Scientist: The target is the Ubiquitin 3 binding protein But2 C-terminal domain-containing protein from Hypocreomycetidae.

Target sequence: MLFKTIIAATIAATSALAAPLEARNVSSSYFTPSNTWQYSVRDGAIATASSLVEIYKSTGNGGRDQTALVTFTYPAAARNKQCQLEFHLPANASPAGSKKIDVFSSSKPSPGPTSGWSPGNQRNNHIGRLSVVTGGAATWDATYRPSLAVKTPCKAPGTVEAFELVGVWDFDSINWNPSSEYGLRIVY

Starting minibinder: QPLTPEQRYLRAQREYDEASRRLEEARRTGTGVAEAEAEEFRLWGRRGGPLQIAQQAFQEAVRRAAA

Computed backbone of the complex, before any changes:
């Protein structure tokens, strides 16, 4: 009985590593949210976002901004890897306004849809700011304090982490299909 | 006349947005970064800050008006 040497590809922040002859070299792996929710700032309601979620911010809307609440559950495949948040839009997206997203941690994930304030968005630390592009990954304008805005050891399998995506300054309109590969993801 | 919860929230949001712009400018120029970071953090970058409090009060007022 022969042991086959398996080259375990450690994804160390590069997606372009050449594959070894015997093993698939995964240049980049990622996982998508376990849930995405639509948050209404005016009334604190949390709604299920199945085919569309929107970040909407406007100085003239009477506080009727919309944010996205995003929950991740760490998979076994990310064990002992380095994790970082990325945000992606399809090539045919039409982001408008500042085209920036402020990323906050949430202190608790949404428990599901609610008709109002309790429990609300649970916005916690501001971890960074993204500038979105179509057909690719957003770039980080700024990253604050230790967080998934930079490469960070992945949490243990089954761990739940939650985030809120918020528009920046005077106007933003950014939307995506949360059931797709687009929106927020964790790359490992 | 005292500000409504909505007016207080919209004011707090504008103050945060202004602090956020100052921080971006401070980083671009390399001047006053620590002060601008502290102010942005005070207004929003921590749990229980003034903007979070104003947002919750606004949401509660909206709930009461709808009941």
């Amino acid at each position: 009985m022969l042991f086959k040497t398996i080259i375990a590809a450690t994804i160390a922040a590069t997606s372009a590593l050449a594959a070894p002859l015997e093993a698939r070299n995964v240049s980049s792996s990622y996982f998508t949210p376990s849930n995405t929710w639509q948050y209404s700032v005016r009334d604190g309601a949390i709604a299920t976002a199945s085919s569309l979620v929107e970040i909407y911010k406007s100085t003239g809307n009477g506080g009727r901004d919309q944010t996205a609440l995003v929950t991740f559950t760490y998979p076994a495949a990310a064990r002992n890897k380095q994790c970082q948040l990325e945000f992606h839009l399809p090539a045919n997206a039409s982001p408008a306004g500042s085209k920036k997203i402020d990323v906050f941690s949430s202190s608790k994930p949404s428990p599901g849809p609610t008709s109002g304030w309790s429990p609300g968005n649970q916005r916690n630390n501001h971890i960074g700011r993204l500038s979105v592009v179509t057909g690719g990954a957003a770039t980080w304008d700024a990253t604050y304090r230790p967080s998934l805005a930079v490469k960070t050891p992945c949490k243990a399998p089954g761990t739940v982490e939650a985030f809120e995506l918020v528009g920046v300054w005077d106007f933003d309109s950014i939307n995506w299909n949360p059931s797709s590969e687009y929106g927020l993801r964790i790359v490992y | 006349q005292p500000l409504t919860p909505e007016q207080r929230y919209l004011r707090a949001q504008r103050e945060y947005d202004e602090a956020s712009r100052r921080l971006e400018e401070a980083r671009r120029t390399g001047t006053g970064v620590a002060e601008a970071e502290a102010e942005e953090f005070r207004l929003w970058g921590r749990r229980g800050g003034p903007l979070q409090i104003a947002q919750q009060a606004f949401q509660e007022a909206v709930r009461r008006a709808a009941a």

Colleague: Every structure here, and every gain, loss or neutral effect, is a computational estimate rather than a measurement.

Scientist: What happens when the binder's Ser20 goes to Glu, Phe41 to Met and Arg47 to Tyr?

Colleague: Predicted affinity falls sharply. Ser20 hydrogen-bonds to the target's Arg129 and Trp169. Glu forms a salt bridge with Arg129 but nears the target's Asp102, which may repel it. Met41 loosens the packing on target Arg145, and Tyr47 loses the hydrogen bond to target Ser107.

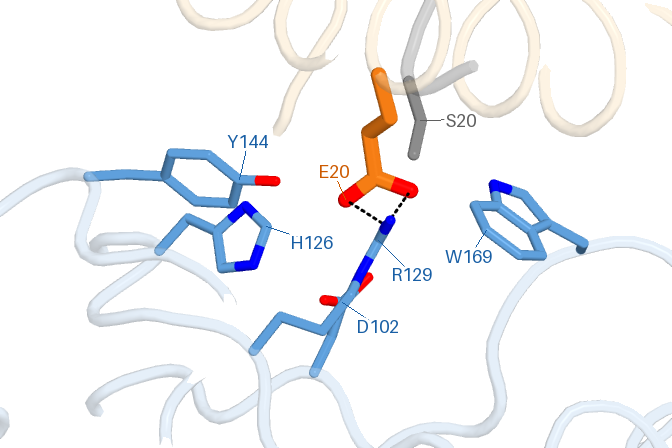
Ser20 to Glu near target Asp102, Arg129 and Trp169, with the old side chain gray, the new orange and target residues blue. Dashes in these pictures mark polar contacts in a single prediction; a bond that most other predictions lack is treated as absent in the text.

Scientist: And binder Glu6 to Arg, Glu24 to Ile and Glu40 to Arg?

Colleague: Computed binding goes far down, and the binder cannot be placed reliably. These glutamates pair with the target's Arg42, Arg129 and His126, respectively, so removing their negative charges plausibly spoils the match.

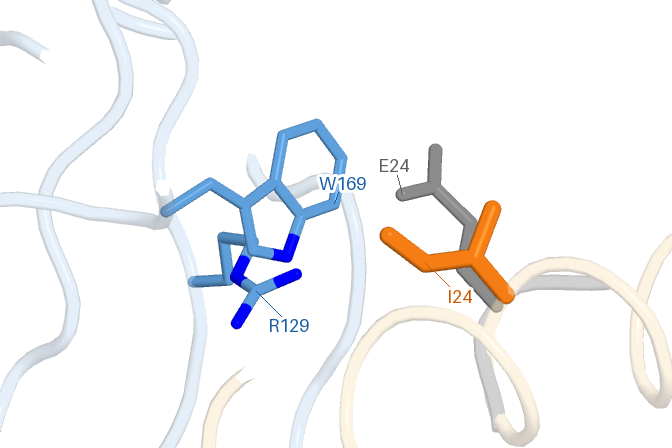
Glu24 to Ile, overlaid on the earlier pose, beside target Arg129 and Trp169.

Scientist: What about Leu10 to Glu, Glu37 to Lys and Gln56 to Arg?

Colleague: Predicted affinity increases, making this variant the reference. Lys37, in the second helix, gains packing on the target's Tyr144. Arg56 lies against target Trp117 as Gln did, and Glu10, like Leu, only grazes the loop around target Gly62. The new packing may help, but no mutation is isolated.

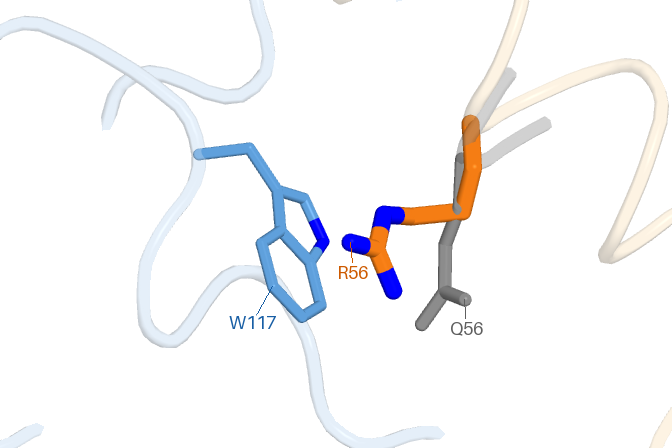
Gln56 to Arg beside target Trp117.

Scientist: From there, Glu10 to Tyr, Arg21 to Val and Arg56 to Trp?

Colleague: That variant is far less likely to bind, by the model, and its pose is uncertain. Val cannot reproduce Arg21's salt bridge to the target's Asp170, though either new ring could also contribute.

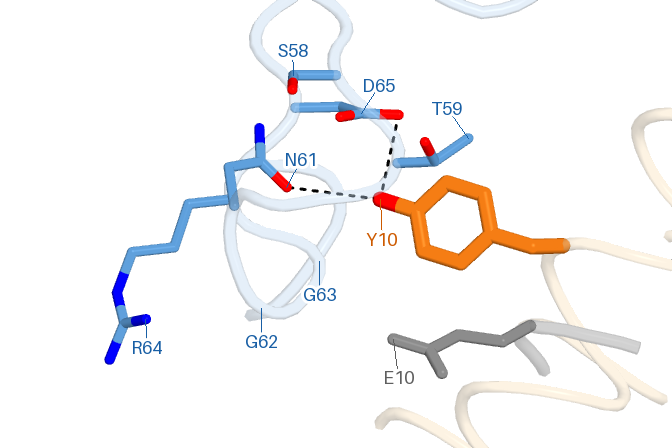
Glu10 to Tyr near target Asn61, Gly62 and Gly63.

Scientist: How do Asp17 to Phe, Glu40 to Lys and Val62 to Ala fare?

Colleague: They are much inferior by the score, with no dependable pose. The mutations remove the acid paired with target Lys57, reverse the charge beside target His126, and shrink the side chain resting on target Arg42 and Asp43.

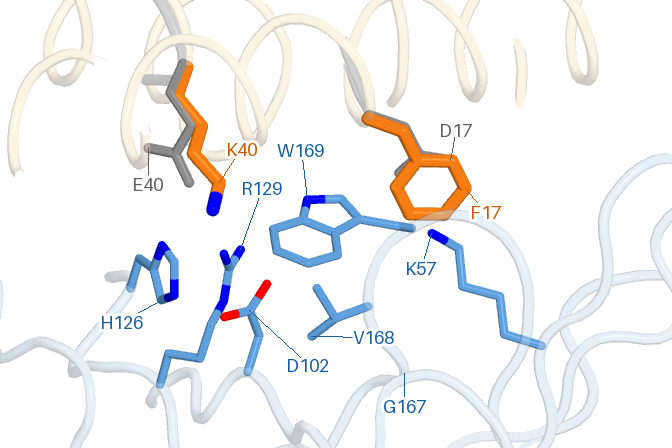
Asp17 to Phe and Glu40 to Lys, overlaid on the earlier pose, near target Lys57, His126 and Trp169.

Scientist: Suppose Tyr16 goes to Arg, Arg27 to Lys and Glu40 to Gln?

Colleague: Predicted affinity is much lower, and the binder sits differently. The original residues lie near the target's Phe104, Tyr144 and His126. Their replacements hydrogen-bond around target Pro33, Ser34, Ser50 and Ser51, apparently a poorer arrangement.

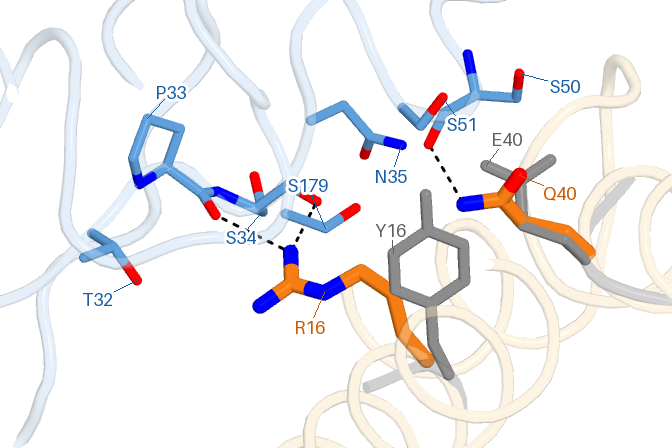
Tyr16 to Arg and Glu40 to Gln near target Pro33, Ser34 and Ser50, with the old binder overlaid on the new pose.

Scientist: And Lys37 to Met alone?

Colleague: Computed binding is essentially unchanged, so Lys stays. Both pack on the target's Tyr144, suggesting that a long, flexible chain serves here without needing a positive charge.

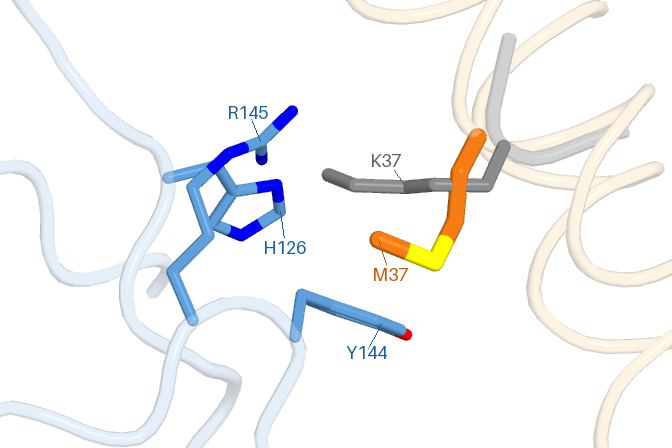
Lys37 to Met near target His126, Tyr144 and Arg145.

Scientist: What does Phe58 to Leu do?

Colleague: Computed binding goes up, and this becomes the reference. In the third helix, Phe packs on the target's Arg42 and Gly63, which Leu only brushes. However, binder Tyr9 and Glu10 now pack on target Gly63 and Gly60. The smaller side chain may let the first helix settle against that loop.

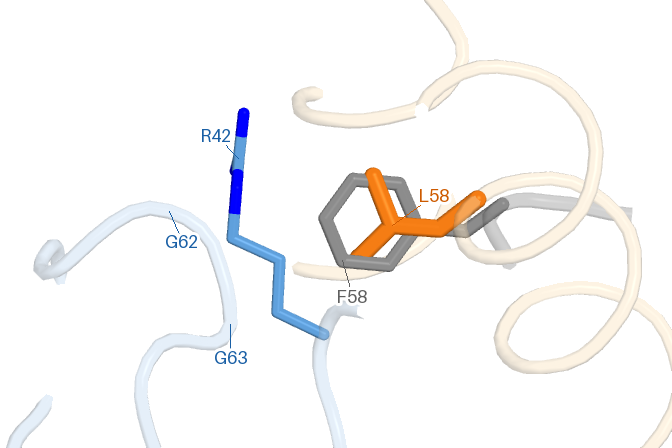
Phe58 to Leu near target Arg42, Gly62 and Gly63.

Scientist: Then Glu6 to Asp, Leu23 to Thr and Gln59 to Glu?

Colleague: Predicted affinity decreases steeply, leaving no trustworthy pose. The shorter side chains may fall short of the target's Arg42 and Tyr144. Gln59 hydrogen-bonds to target Tyr39 and the Val41 backbone; Glu would lose the amide donor and put negative charge beside target Asp43.

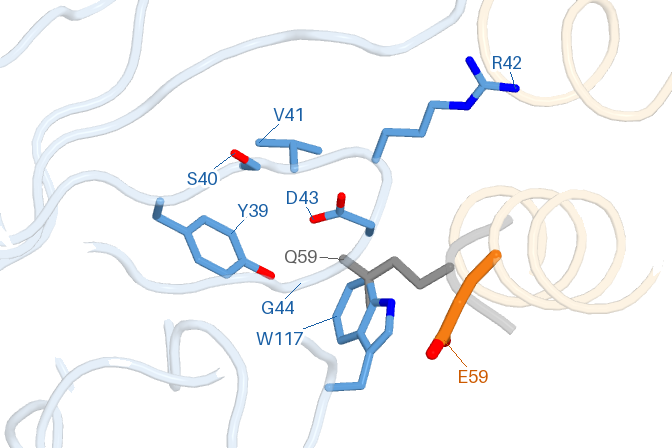
Gln59 to Glu near target Tyr39, Val41 and Asp43.

Scientist: How about Arg56 to Val?

Colleague: Predicted affinity holds about level, and Arg is kept. Val gives up the packing on the target's Trp117, so that contact appears dispensable.

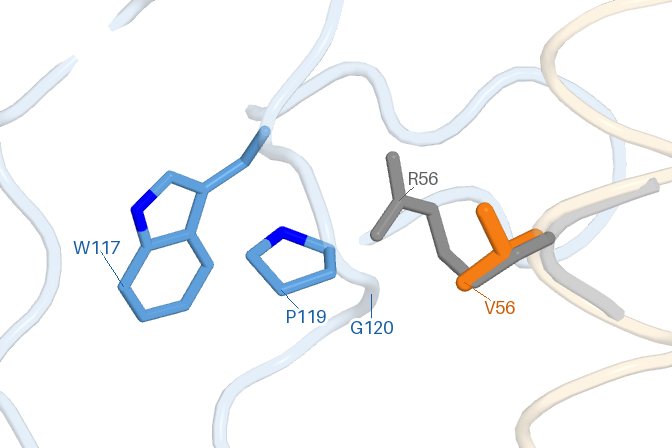
Arg56 to Val near target Trp117.

Scientist: And Asp17 to Glu?

Colleague: Computed binding goes down a long way. Glu keeps the salt bridge to target Lys57 and adds a hydrogen bond to the Trp169 backbone. But binder Ser20 loses its bond to Trp169, and Arg21 its bridge to target Asp170. The extra methylene may push these neighbors out of position.

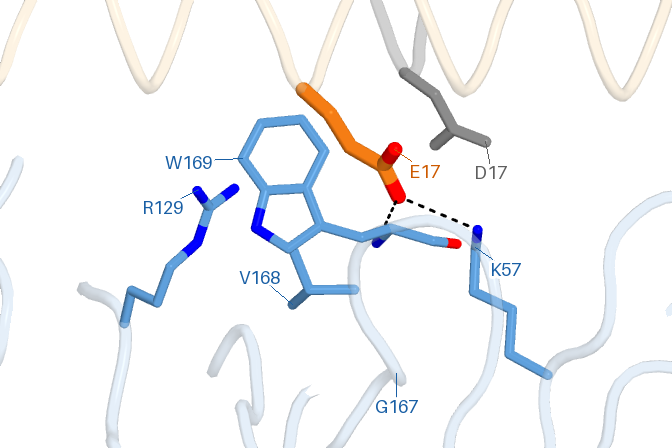
Asp17 to Glu near target Lys57 and Trp169.

Scientist: What comes of Tyr9 to Phe, Ser20 to Tyr and Lys37 to Glu?

Colleague: The variant is inferior by the score. Phe9 keeps the packing on target Val41 and Gly63, while Glu37 loses target Tyr144. Tyr20 trades serine's hydrogen bonds for broad packing and a bond to Tyr144. Its bulk may explain why binder Arg21 also parts from target Asp170.

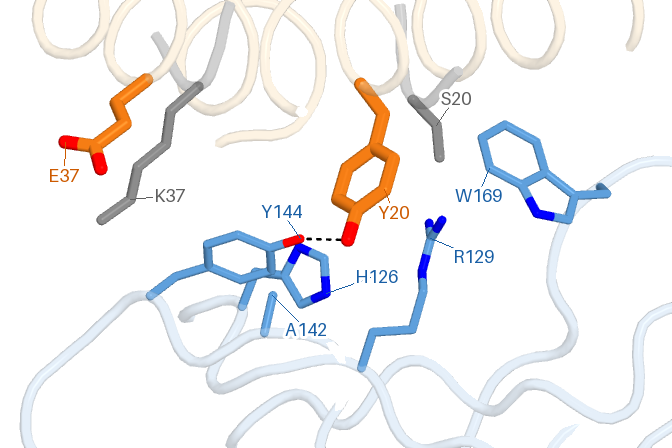
Ser20 to Tyr and Lys37 to Glu near target Arg129, Tyr144 and Trp169.

Scientist: What about Arg21 to Thr by itself?

Colleague: Predicted affinity is lower. Thr hydrogen-bonds to the target's Trp169, but loses arginine's packing on that ring and its salt bridge to Asp170. Both length and charge seem useful here.

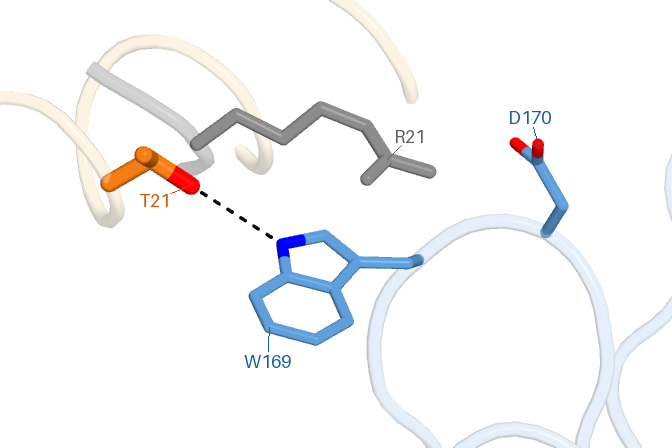
Arg21 to Thr beside target Trp169 and Asp170.

Scientist: And Asp17 to Asn, Glu24 to Asp and Gly45 to Ser?

Colleague: This variant is more likely to bind, by the model, and becomes the reference. Asn17 replaces the salt bridge with hydrogen bonds to target Lys57 and the Trp169 backbone, without added length. Asp24 still packs on Trp169 but loses target Arg129. Ser45 makes no lasting contact, though neighboring binder Arg46 gains packing on target Gln122. The credit cannot be divided.

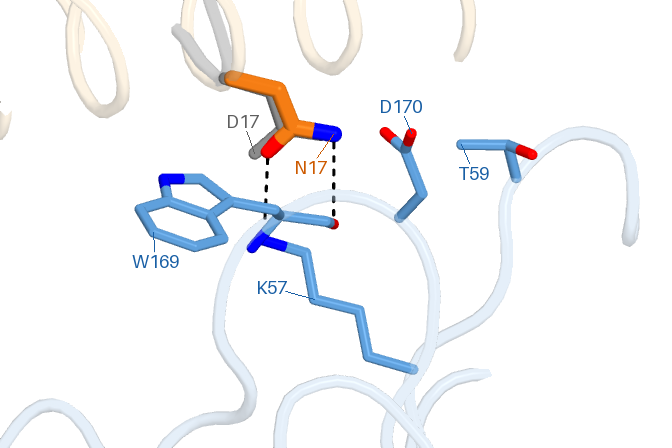
Asp17 to Asn near target Lys57 and Trp169.

Scientist: What if Asn17 goes to Phe?

Colleague: Predicted affinity decreases. The ring packs on the target's Lys57 and Trp169 but cannot make asparagine's hydrogen bonds. Together with the Glu result, this suggests the site prefers a short polar residue.

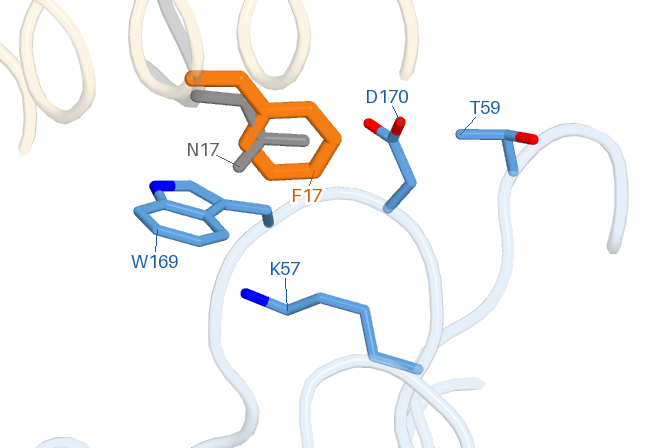
Asn17 to Phe near target Lys57 and Trp169.

Scientist: How about Tyr16 to Arg, Arg21 to Ile and Arg46 to Pro?

Colleague: Computed binding goes down heavily, and the placement is unresolved. Ile cannot bridge to target Asp170, and Pro cannot replace the hydrogen bonds from binder loop residue Arg46 to target Ser107 and Gln122. Tyr16 only skims the target, so contacts say little about its role.

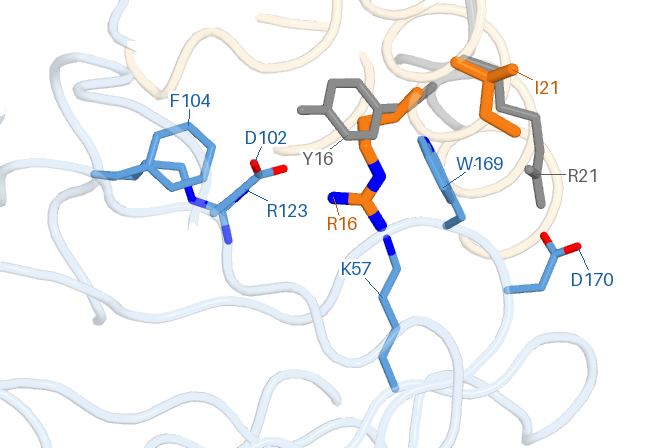
Tyr16 to Arg and Arg21 to Ile, overlaid on the earlier pose, near target Phe104, Trp169 and Asp170.

Scientist: And Glu10 to Arg, Arg21 to His and Leu23 to Arg?

Colleague: Predicted affinity is far lower. Arg10 gains a salt bridge to target Asp65 but drops glutamate's backbone bonds to Asn61 and Gly62. His21 keeps target Trp169 but loses Asp170. Arg23 retains target Tyr144 while approaching the target's Arg129, where repulsion is plausible.

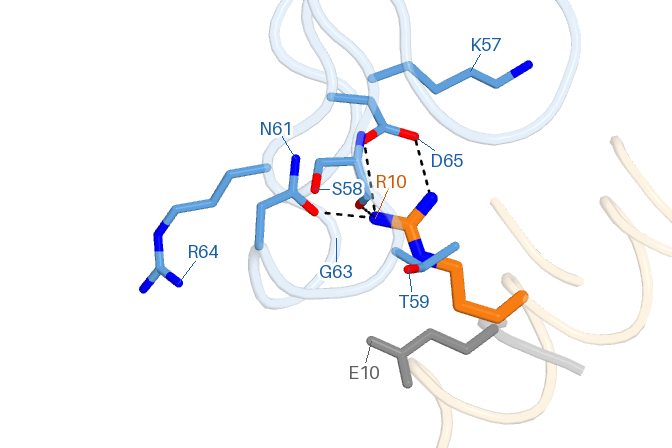
Glu10 to Arg near target Ser58, Asn61 and Asp65.

Scientist: Which design is best overall?

Colleague: The one carrying Glu10, Asn17, Asp24, Lys37, Ser45, Arg56 and Leu58. Its predicted affinity is far higher than the start's, and its interface is confidently modelled.

Final sequence: QPLTPEQRYERAQREYNEASRRLDEARRTGTGVAEAKAEEFRLWSRRGGPLQIAQRALQEAVRRAAA

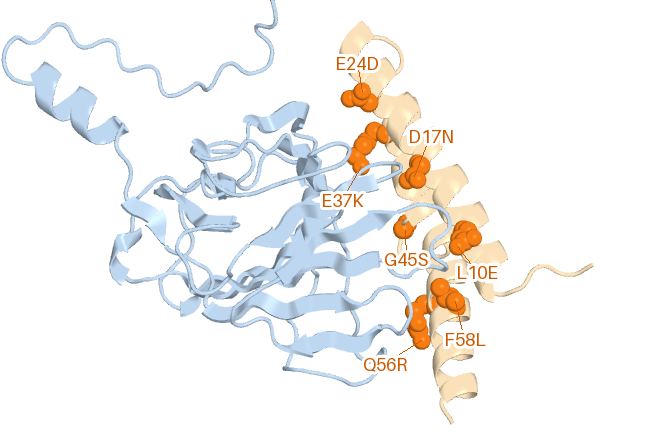
The final complex, with the target pale blue, the binder pale orange and side chains that differ from the start as orange spheres.

Scientist: So what does this target want from a binder?

Colleague: The predictions favor a first helix fitted around the target's Lys57, Trp169 and Asp170, with a short polar residue at binder position 17 and a long positive one at 21. Small Ser20 appears to suit the same patch. They also favor Leu over Phe at 58, whereas 37 tolerates Met and 56 tolerates Val.

Other preferences rest on combined mutations or contacts alone. Binder Glu6 and Glu40 complement target Arg42 and His126, while Leu23 and Arg27 pack on target Tyr144. Binder Trp44 covers target Phe104, and Gln59 and Val62 hold the target's stretch from Tyr39 to Gly44.

The predictions argue against longer or bulkier residues at 17 and against losing Arg21's salt bridge. More tentatively, they discourage reversing the charges at 6 and 40, or placing an acid near target Asp102 or a base near target Arg129.